The target is a cupin domain-containing protein from Alphaproteobacteria, possibly one domain of a longer chain, and the binder is a nanobody; residues are numbered sequentially along each.

Target sequence: MGGKKLLIVALAAPALFATVTTRAQDNAVHGVARVVLGAALPAAAPGQELSLRRVTFAPKASIPGEVHPGMQVVSVVSGHLGLQVLGGVALVRRVQPDGSMGPQQEVHAGPTALLLNPGDTVVEMETLVLHPFNPDSQPLVVLAASLLQIGKPQSIAIQQPVVIR

Starting nanobody sequence: EVQLVESGGGLVQPGGSLRLSCAASGFTFSDYYMAWFRQAPGKEREFVAESDSSGIADYGASVVGRFTMSRDDSKNTVYLQMNSLRAEDTAVYYCAANRGSTLTGPPDYWGQGTLVTVSS

Co-folded model of the target and the binder:
Amino acid sequence: MGGKKLLIVALAAPALFATVTTRAQDNAVHGVARVVLGAALPAAAPGQELSLRRVTFAPKASIPGEVHPGMQVVSVVSGHLGLQVLGGVALVRRVQPDGSMGPQQEVHAGPTALLLNPGDTVVEMETLVLHPFNPDSQPLVVLAASLLQIGKPQSIAIQQPVVIR
Amino acid sequence: EVQLVESGGGLVQPGGSLRLSCAASGFTFSDYYMAWFRQAPGKEREFVAESDSSGIADYGASVVGRFTMSRDDSKNTVYLQMNSLRAEDTAVYYCAANRGSTLTGPPDYWGQGTLVTVSS
């Protein structure tokens, strides 16, 4: 899928918000700044690219829904990461008061978003459909380590209203 | 034959803006990362921005927040909107294309470049 952009127009007012979401292109571009910090082609994983990005969400910025062609590990640097799982499973670890990492927790699709604090991590499995957002009035900064298929779009926007299970 | 043709360079004052374009032909545009690099006199070529067919761009630290890359796959064209230009942005700007990220090795294809001069 070549990351096509779609515009959907003219639904009834309440149903519009359930079926006519702002196109992912607007949310994916507005308020989210990405800096590539490094990348490499690992010999042990042919056809995939390992990369590290620093991603900054402006206050209240969000990505309505996305899927990646591979895995990511995300660490919260500053601010709070809002994360709603829309499909699949995310693996979350929370930093403990003593600085150690807590147990891995599976987070399944549902209507409630989690808030992750600085130091918390999430592993995004290949099939994960997620809605990340910055709930705060201050910038959110995360580091994202990615192992993604070469030749596929890094992010595939969800073109239909997201179904929460 | 693959061609990448940059345009839109010129002379601009500090604080000004320019928009660069790169028209591509000879390959399946949606399968490629498109990228901008720049080379200032006497310096190594520097990564500026890249984007795959998702349209999401990644930037170098020196330009993030000031430059915006976009692509129009229907026209096989990429753009670089450069705002808040500084003297240190003076360089020849090159369009590039690669099957993977342009940071993992030499890009498959390069344009001939367009000169941007920011005169203080």

Nothing here was measured in a laboratory: the structures are computed, and each effect is called from how a structure prediction model rates the interface.

## S54D with P106R

Start with two replacements in one variant. S54, in the binder's CDR2, packs on the target's P153. P106, in CDR3, has no lasting contact with the target. If S54 becomes an aspartate and P106 an arginine, does predicted binding go down?

Yes, it goes down, by a plain margin. The model finds no reliable placement for either new side chain, so there are no new contacts to read. Two changes came together, and this variant alone cannot say which one hurts. The starting design remains the running best.

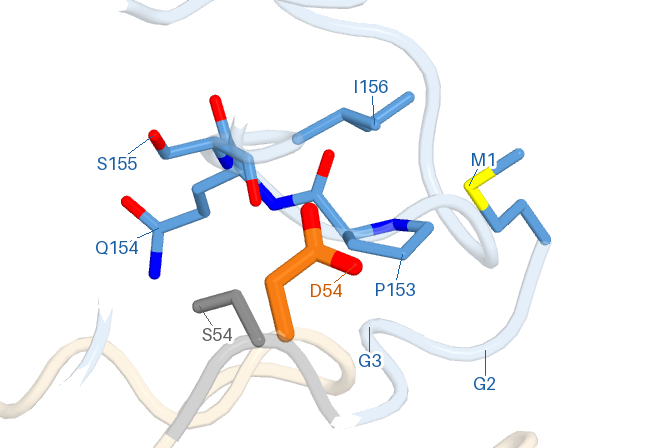
S54D, with the old side chain in gray, the new one in orange and target residues in blue, including P153 and Q154, laid onto the earlier pose. In every panel, a dashed line is a polar contact in that particular model; a bond that most other predictions lack is treated as absent in the text.

## D58E

Now a replacement that keeps the charge. D58, in CDR2, packs on the target's R34, V36 and R53, and forms salt bridges with both arginines. Glutamate is also acidic, but one carbon longer. Does D58E make this a better binder?

No, a far worse one, by prediction. E58 has no dependable modelled position, so its contacts are unknown. Since the charge is unchanged, the likely problem is the extra length. D58 stays.

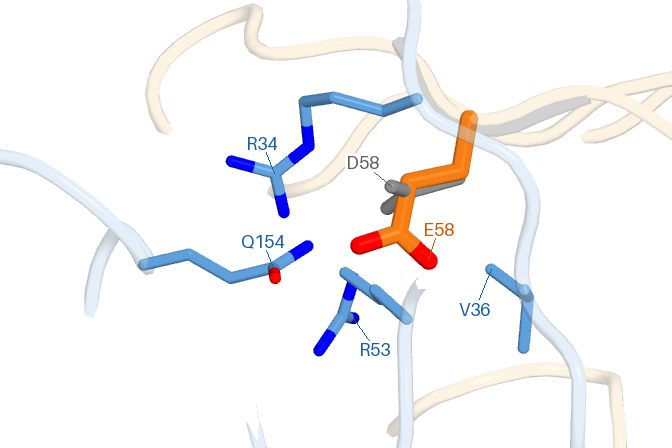
D58E beside target residues R34, V36, R53 and Q154, laid onto the earlier pose.

## A57T

Next door in CDR2 sits A57, which only grazes the target's R34. Threonine is larger and brings a hydroxyl. Where would you place the A57T variant against the running best for predicted binding?

Level with it, or nearly so. The modelled pose shifts, and the backbone of T57 now hydrogen-bonds to the target's N27. That extra contact brings no clear predicted gain, and the contacts do not say why. A57 is kept for now.

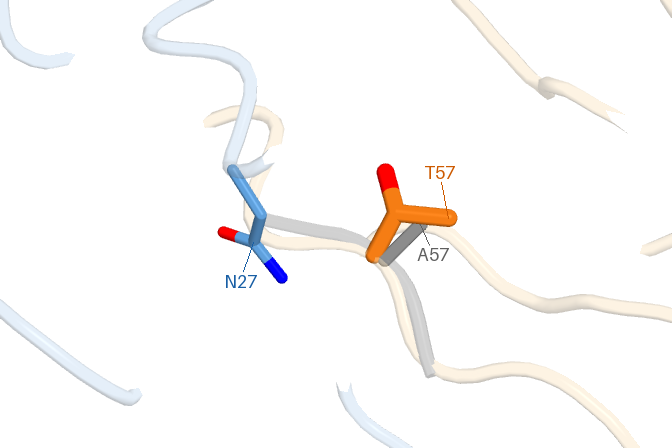
A57T beside target residue N27.

## D52F

D52, also in CDR2, packs on the target's P153 and Q154, and its side chain hydrogen-bonds to the backbone of Q154. Put a large, nonpolar ring there instead. With D52F, does predicted binding go down?

Yes, and far down. The model cannot place F52 with confidence. Phenylalanine has neither the charge nor the hydrogen-bonding ability of aspartate, so losing the bond to Q154 is a likely part of the cost. D52 stays.

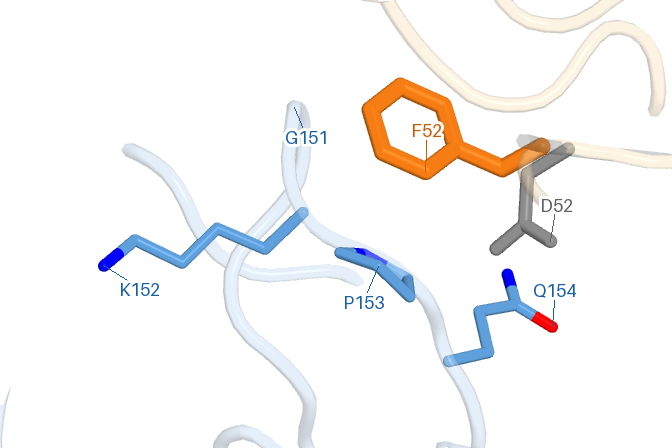
D52F beside target residues G151, K152, P153 and Q154, laid onto the earlier pose.

## D58E with P106R

Let us put glutamate back at 58, this time with arginine at 106. The old D58 still holds R34 and R53 on the target, and the old P106 still makes no steady contact. Does the pair make a better binder?

No, again a far worse one in the model's view. Neither new residue gets a trustworthy position. D58E alone was already far worse, so it probably accounts for much of this, while any effect of P106R stays hidden. The running best is unchanged.

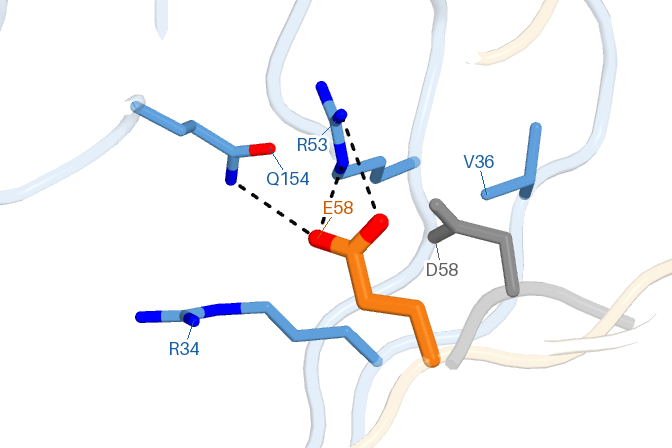
D58E, from the variant that also carries P106R, beside target residues R34, V36, R53 and Q154.

## Y33F with A57T

Move to CDR1. Y33 makes only slight contact with the target's E49 and Q154; phenylalanine is the same ring without the hydroxyl. A57T comes along too, at the position that grazes R34. Where does this variant stand against the running best?

Far ahead, by prediction. The pose shifts, and F33 now packs on the target's G151 and K152, while T57 still only brushes R34. Elsewhere, I56 gains packing on Q154, L103 gains packing on E49, and T104 gains a hydrogen bond to E49. There are losses too: D52 no longer packs on Q154, and D58 gives up its salt bridge with R34.

The less polar ring may suit its new surroundings, but Y33F was never tried alone, so the credit belongs to the pair. Both replacements are carried forward.

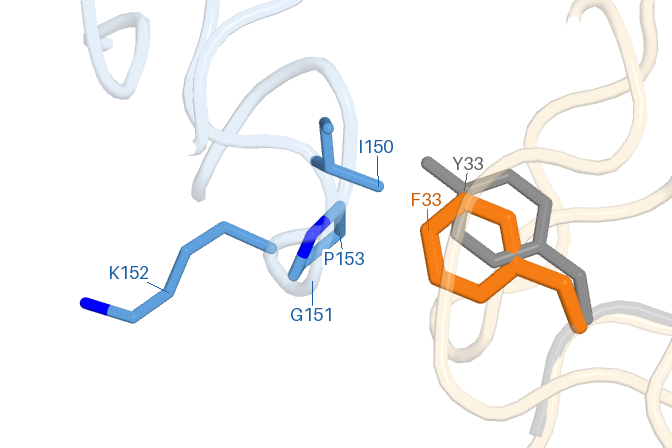
Y33F beside target residues I150, G151, K152 and P153, with the old binder laid onto the new pose.

## D58E on the new background

The pose has moved, so an old question is worth asking again. D58 now packs on the target's V36 and R53, keeps its salt bridge with R53, and hydrogen-bonds to Q154. Does D58E still send predicted binding down?

Yes, far down once more. E58 again lacks a reliable placement. The same inference fits: the acid is retained, but the longer side chain seems not to be tolerated. F33 and T57 remain, with D58 between its old neighbours.

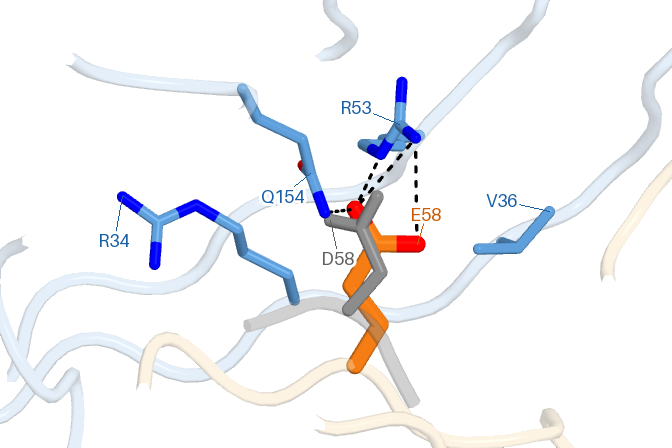
D58E in the newer background, beside target residues R34, V36, R53 and Q154.

## F33R with T57D

Now both recently changed positions change again. F33 packs on the target's G151 and K152, and T57 touches R34 lightly. Arginine would put a positive charge at 33, and aspartate a negative one at 57. Is this a better binder?

No, it is predicted to be far worse. R33 does find a partner, a salt bridge with the target's E49, and D57 still just touches R34. But the pose shifts, D52 loses its packing on P153, and L103 loses its packing on A39 and E49. One new salt bridge apparently does not repay those losses, though the two replacements cannot be separated. The running best keeps F33 and T57.

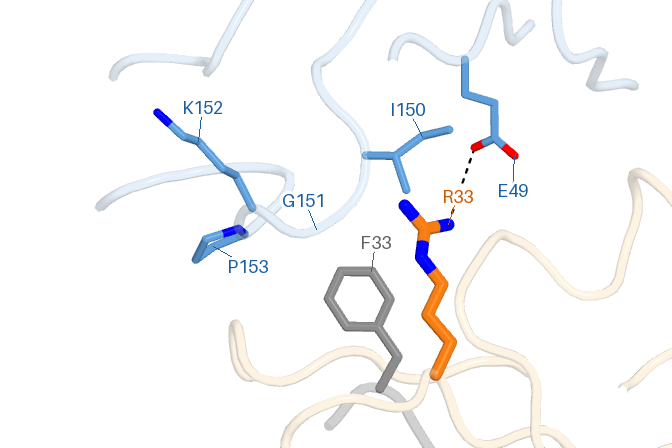
F33R beside target residues E49, I150, G151, K152 and P153.

## D52S with S54T

Two small polar residues go into CDR2. D52 packs on the target's P153 and bonds to the backbone of Q154; S54 packs on P153 as well. Where does the variant with S52 and T54 stand in predicted binding?

Far behind the running best. Neither residue is placed with confidence. Serine is shorter than aspartate and uncharged, which may weaken the hold on Q154, but S54T could share the blame. Both old residues stay.

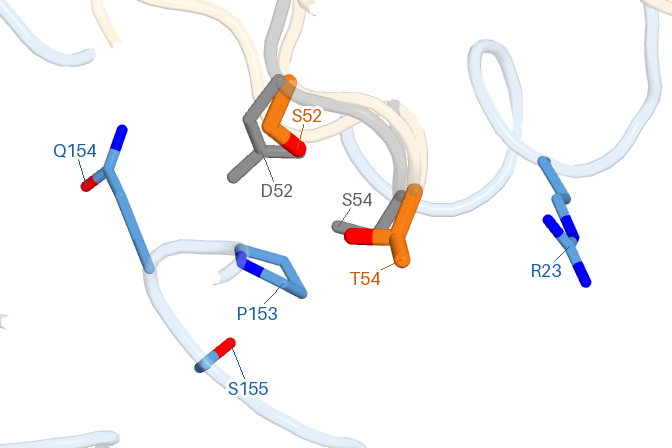
D52S and S54T beside target residues R23, P153, Q154 and S155, laid onto the earlier pose.

## S54D alone

Here is aspartate at 54 again, without a companion. S54 packs on the target's P153. Does predicted binding go down with S54D?

Yes, it goes down plainly. D54 still packs on P153, although the pose shifts. With that contact kept, the added negative charge is one possible reason, but the contacts do not settle it. S54 stays.

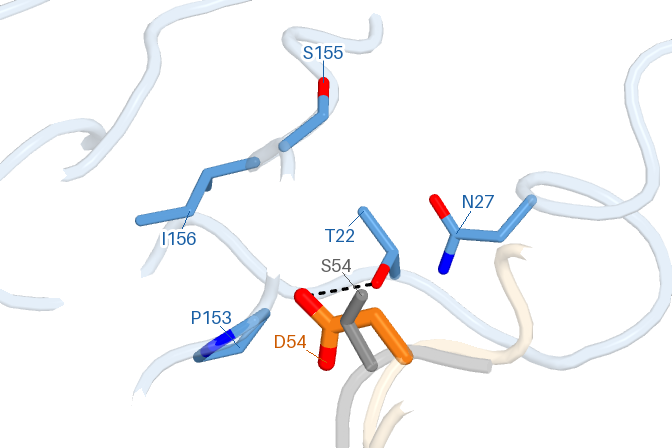
S54D beside target residues T22, N27, P153, S155 and I156.

## F33V with S101L

Try two aliphatic side chains. F33 packs on the target's G151 and K152, and S101, in CDR3, hydrogen-bonds to E49. Do F33V and S101L together make a better binder?

No, the prediction is far worse. The model settles on no position for V33 or L101. Valine has no aromatic ring and leucine no polar group, so either loss could matter; this variant cannot divide the blame. The running best stands.

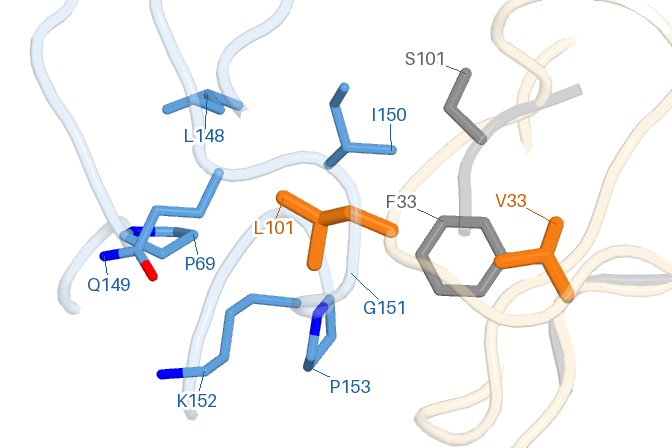
F33V and S101L beside target residues including P69, I150, G151, K152 and P153, laid onto the earlier pose.

## T104H

T104, in CDR3, packs on the target's A39, A40, L41 and E49, and hydrogen-bonds to E49. Histidine is bulkier but can also form hydrogen bonds. Where does T104H stand against the running best?

Behind it, by a plain predicted margin. H104 keeps every one of those contacts. Its neighbour L103 does not: as the pose shifts, it loses its packing on A39 and E49. Histidine's extra bulk may be what disturbs the fit. T104 is retained.

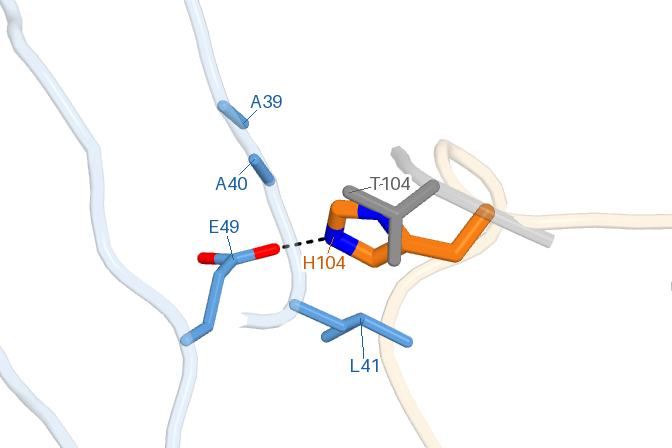
T104H beside target residues A39, A40, L41 and E49.

## S101V

Back to S101 and its hydrogen bond to the target's E49. Valine is a modest change in size but a real one in polarity. With S101V alone, does predicted binding go down?

Yes, and far down. V101 has no confident placement. Its side chain cannot hydrogen-bond, so a lost link to E49 is the likely reason, and the same reasoning would fit leucine here. S101 stays.

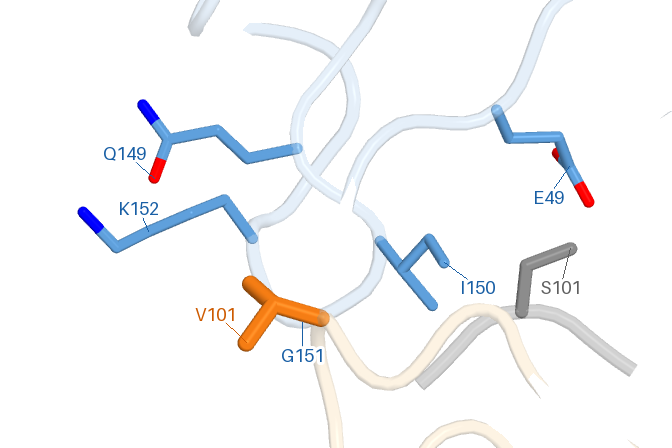
S101V beside target residues E49, Q149, I150, G151 and K152, laid onto the earlier pose.

## D52Y with I56T

Two more CDR2 positions. D52 packs on the target's P153 and bonds to the backbone of Q154, while I56 packs on R34, Q154 and S155. Are tyrosine at 52 and threonine at 56 an improvement?

No, the variant is predicted to be far worse. Neither new side chain is reliably placed. Tyrosine removes the acid and adds bulk; threonine gives up some of isoleucine's greasy surface. Which matters more is not resolved. D52 and I56 remain.

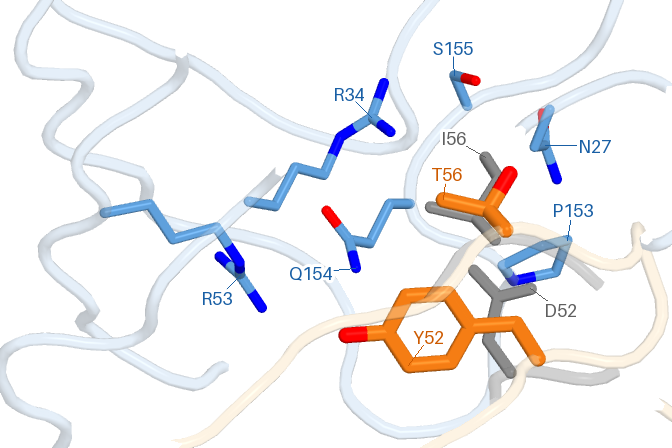
D52Y and I56T beside target residues N27, R34, R53, P153, Q154 and S155, laid onto the earlier pose.

## P106R alone

Arginine at 106 has appeared twice, each time with a partner. Now it stands by itself, replacing a proline with no steady target contact. Where does P106R stand in predicted binding?

Ahead of the running best, by a plain margin. Yet R106 makes no steady contact either. The pose shifts, and T104 even loses its packing on E49, so the contacts do not explain the gain. P106R is carried forward.

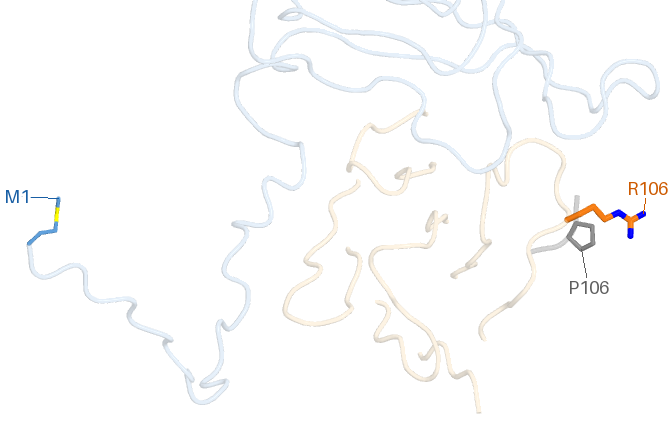
P106R beside target residue M1.

## What this target wants from a binder

The overall best is therefore the starting nanobody with Y33F, A57T and P106R, predicted to be far better than where it began.

Best design sequence: EVQLVESGGGLVQPGGSLRLSCAASGFTFSDYFMAWFRQAPGKEREFVAESDSSGITDYGASVVGRFTMSRDDSKNTVYLQMNSLRAEDTAVYYCAANRGSTLTGRPDYWGQGTLVTVSS

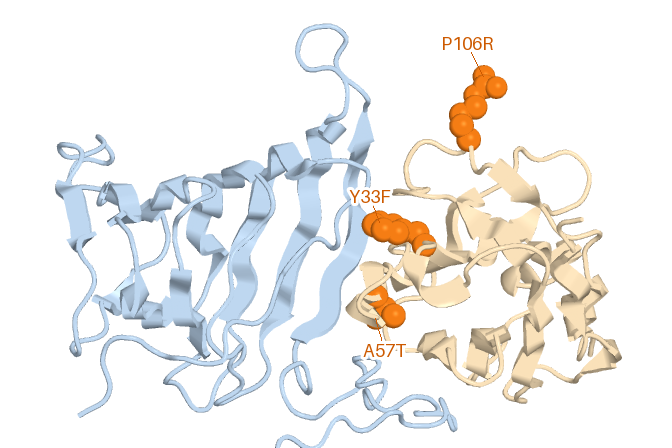
The whole complex, target in pale blue and binder in pale orange, with the side chains that differ from the start shown as orange spheres.

So what do the predictions favor? First, short acids in CDR2. D58 pairs with the target's R53, and even glutamate fails there. D52 reaches the backbone of Q154; phenylalanine alone fails, and serine and tyrosine fail in company.

Next, keep a small polar residue at 101, facing E49, and avoid aliphatic ones. Keep threonine at 104, against A39, A40 and L41, rather than bulkier histidine. At 54, beside P153, serine is favored over aspartate; threonine was tried only alongside D52S.

At 33, an aromatic, nonpolar ring looks suited to G151 and K152, though every change there came with another. I56 and L103 supply greasy packing, on R34, Q154 and S155 and on V36, A39 and E49. I56T was tested only with D52Y, and L103 never was.

Finally, arginine at 106 is favored without a visible contact to explain it, and threonine at 57 is acceptable but unproven as a help. Would you add a charge just to win one new salt bridge? F33R with T57D advises caution: protect the packing around it first.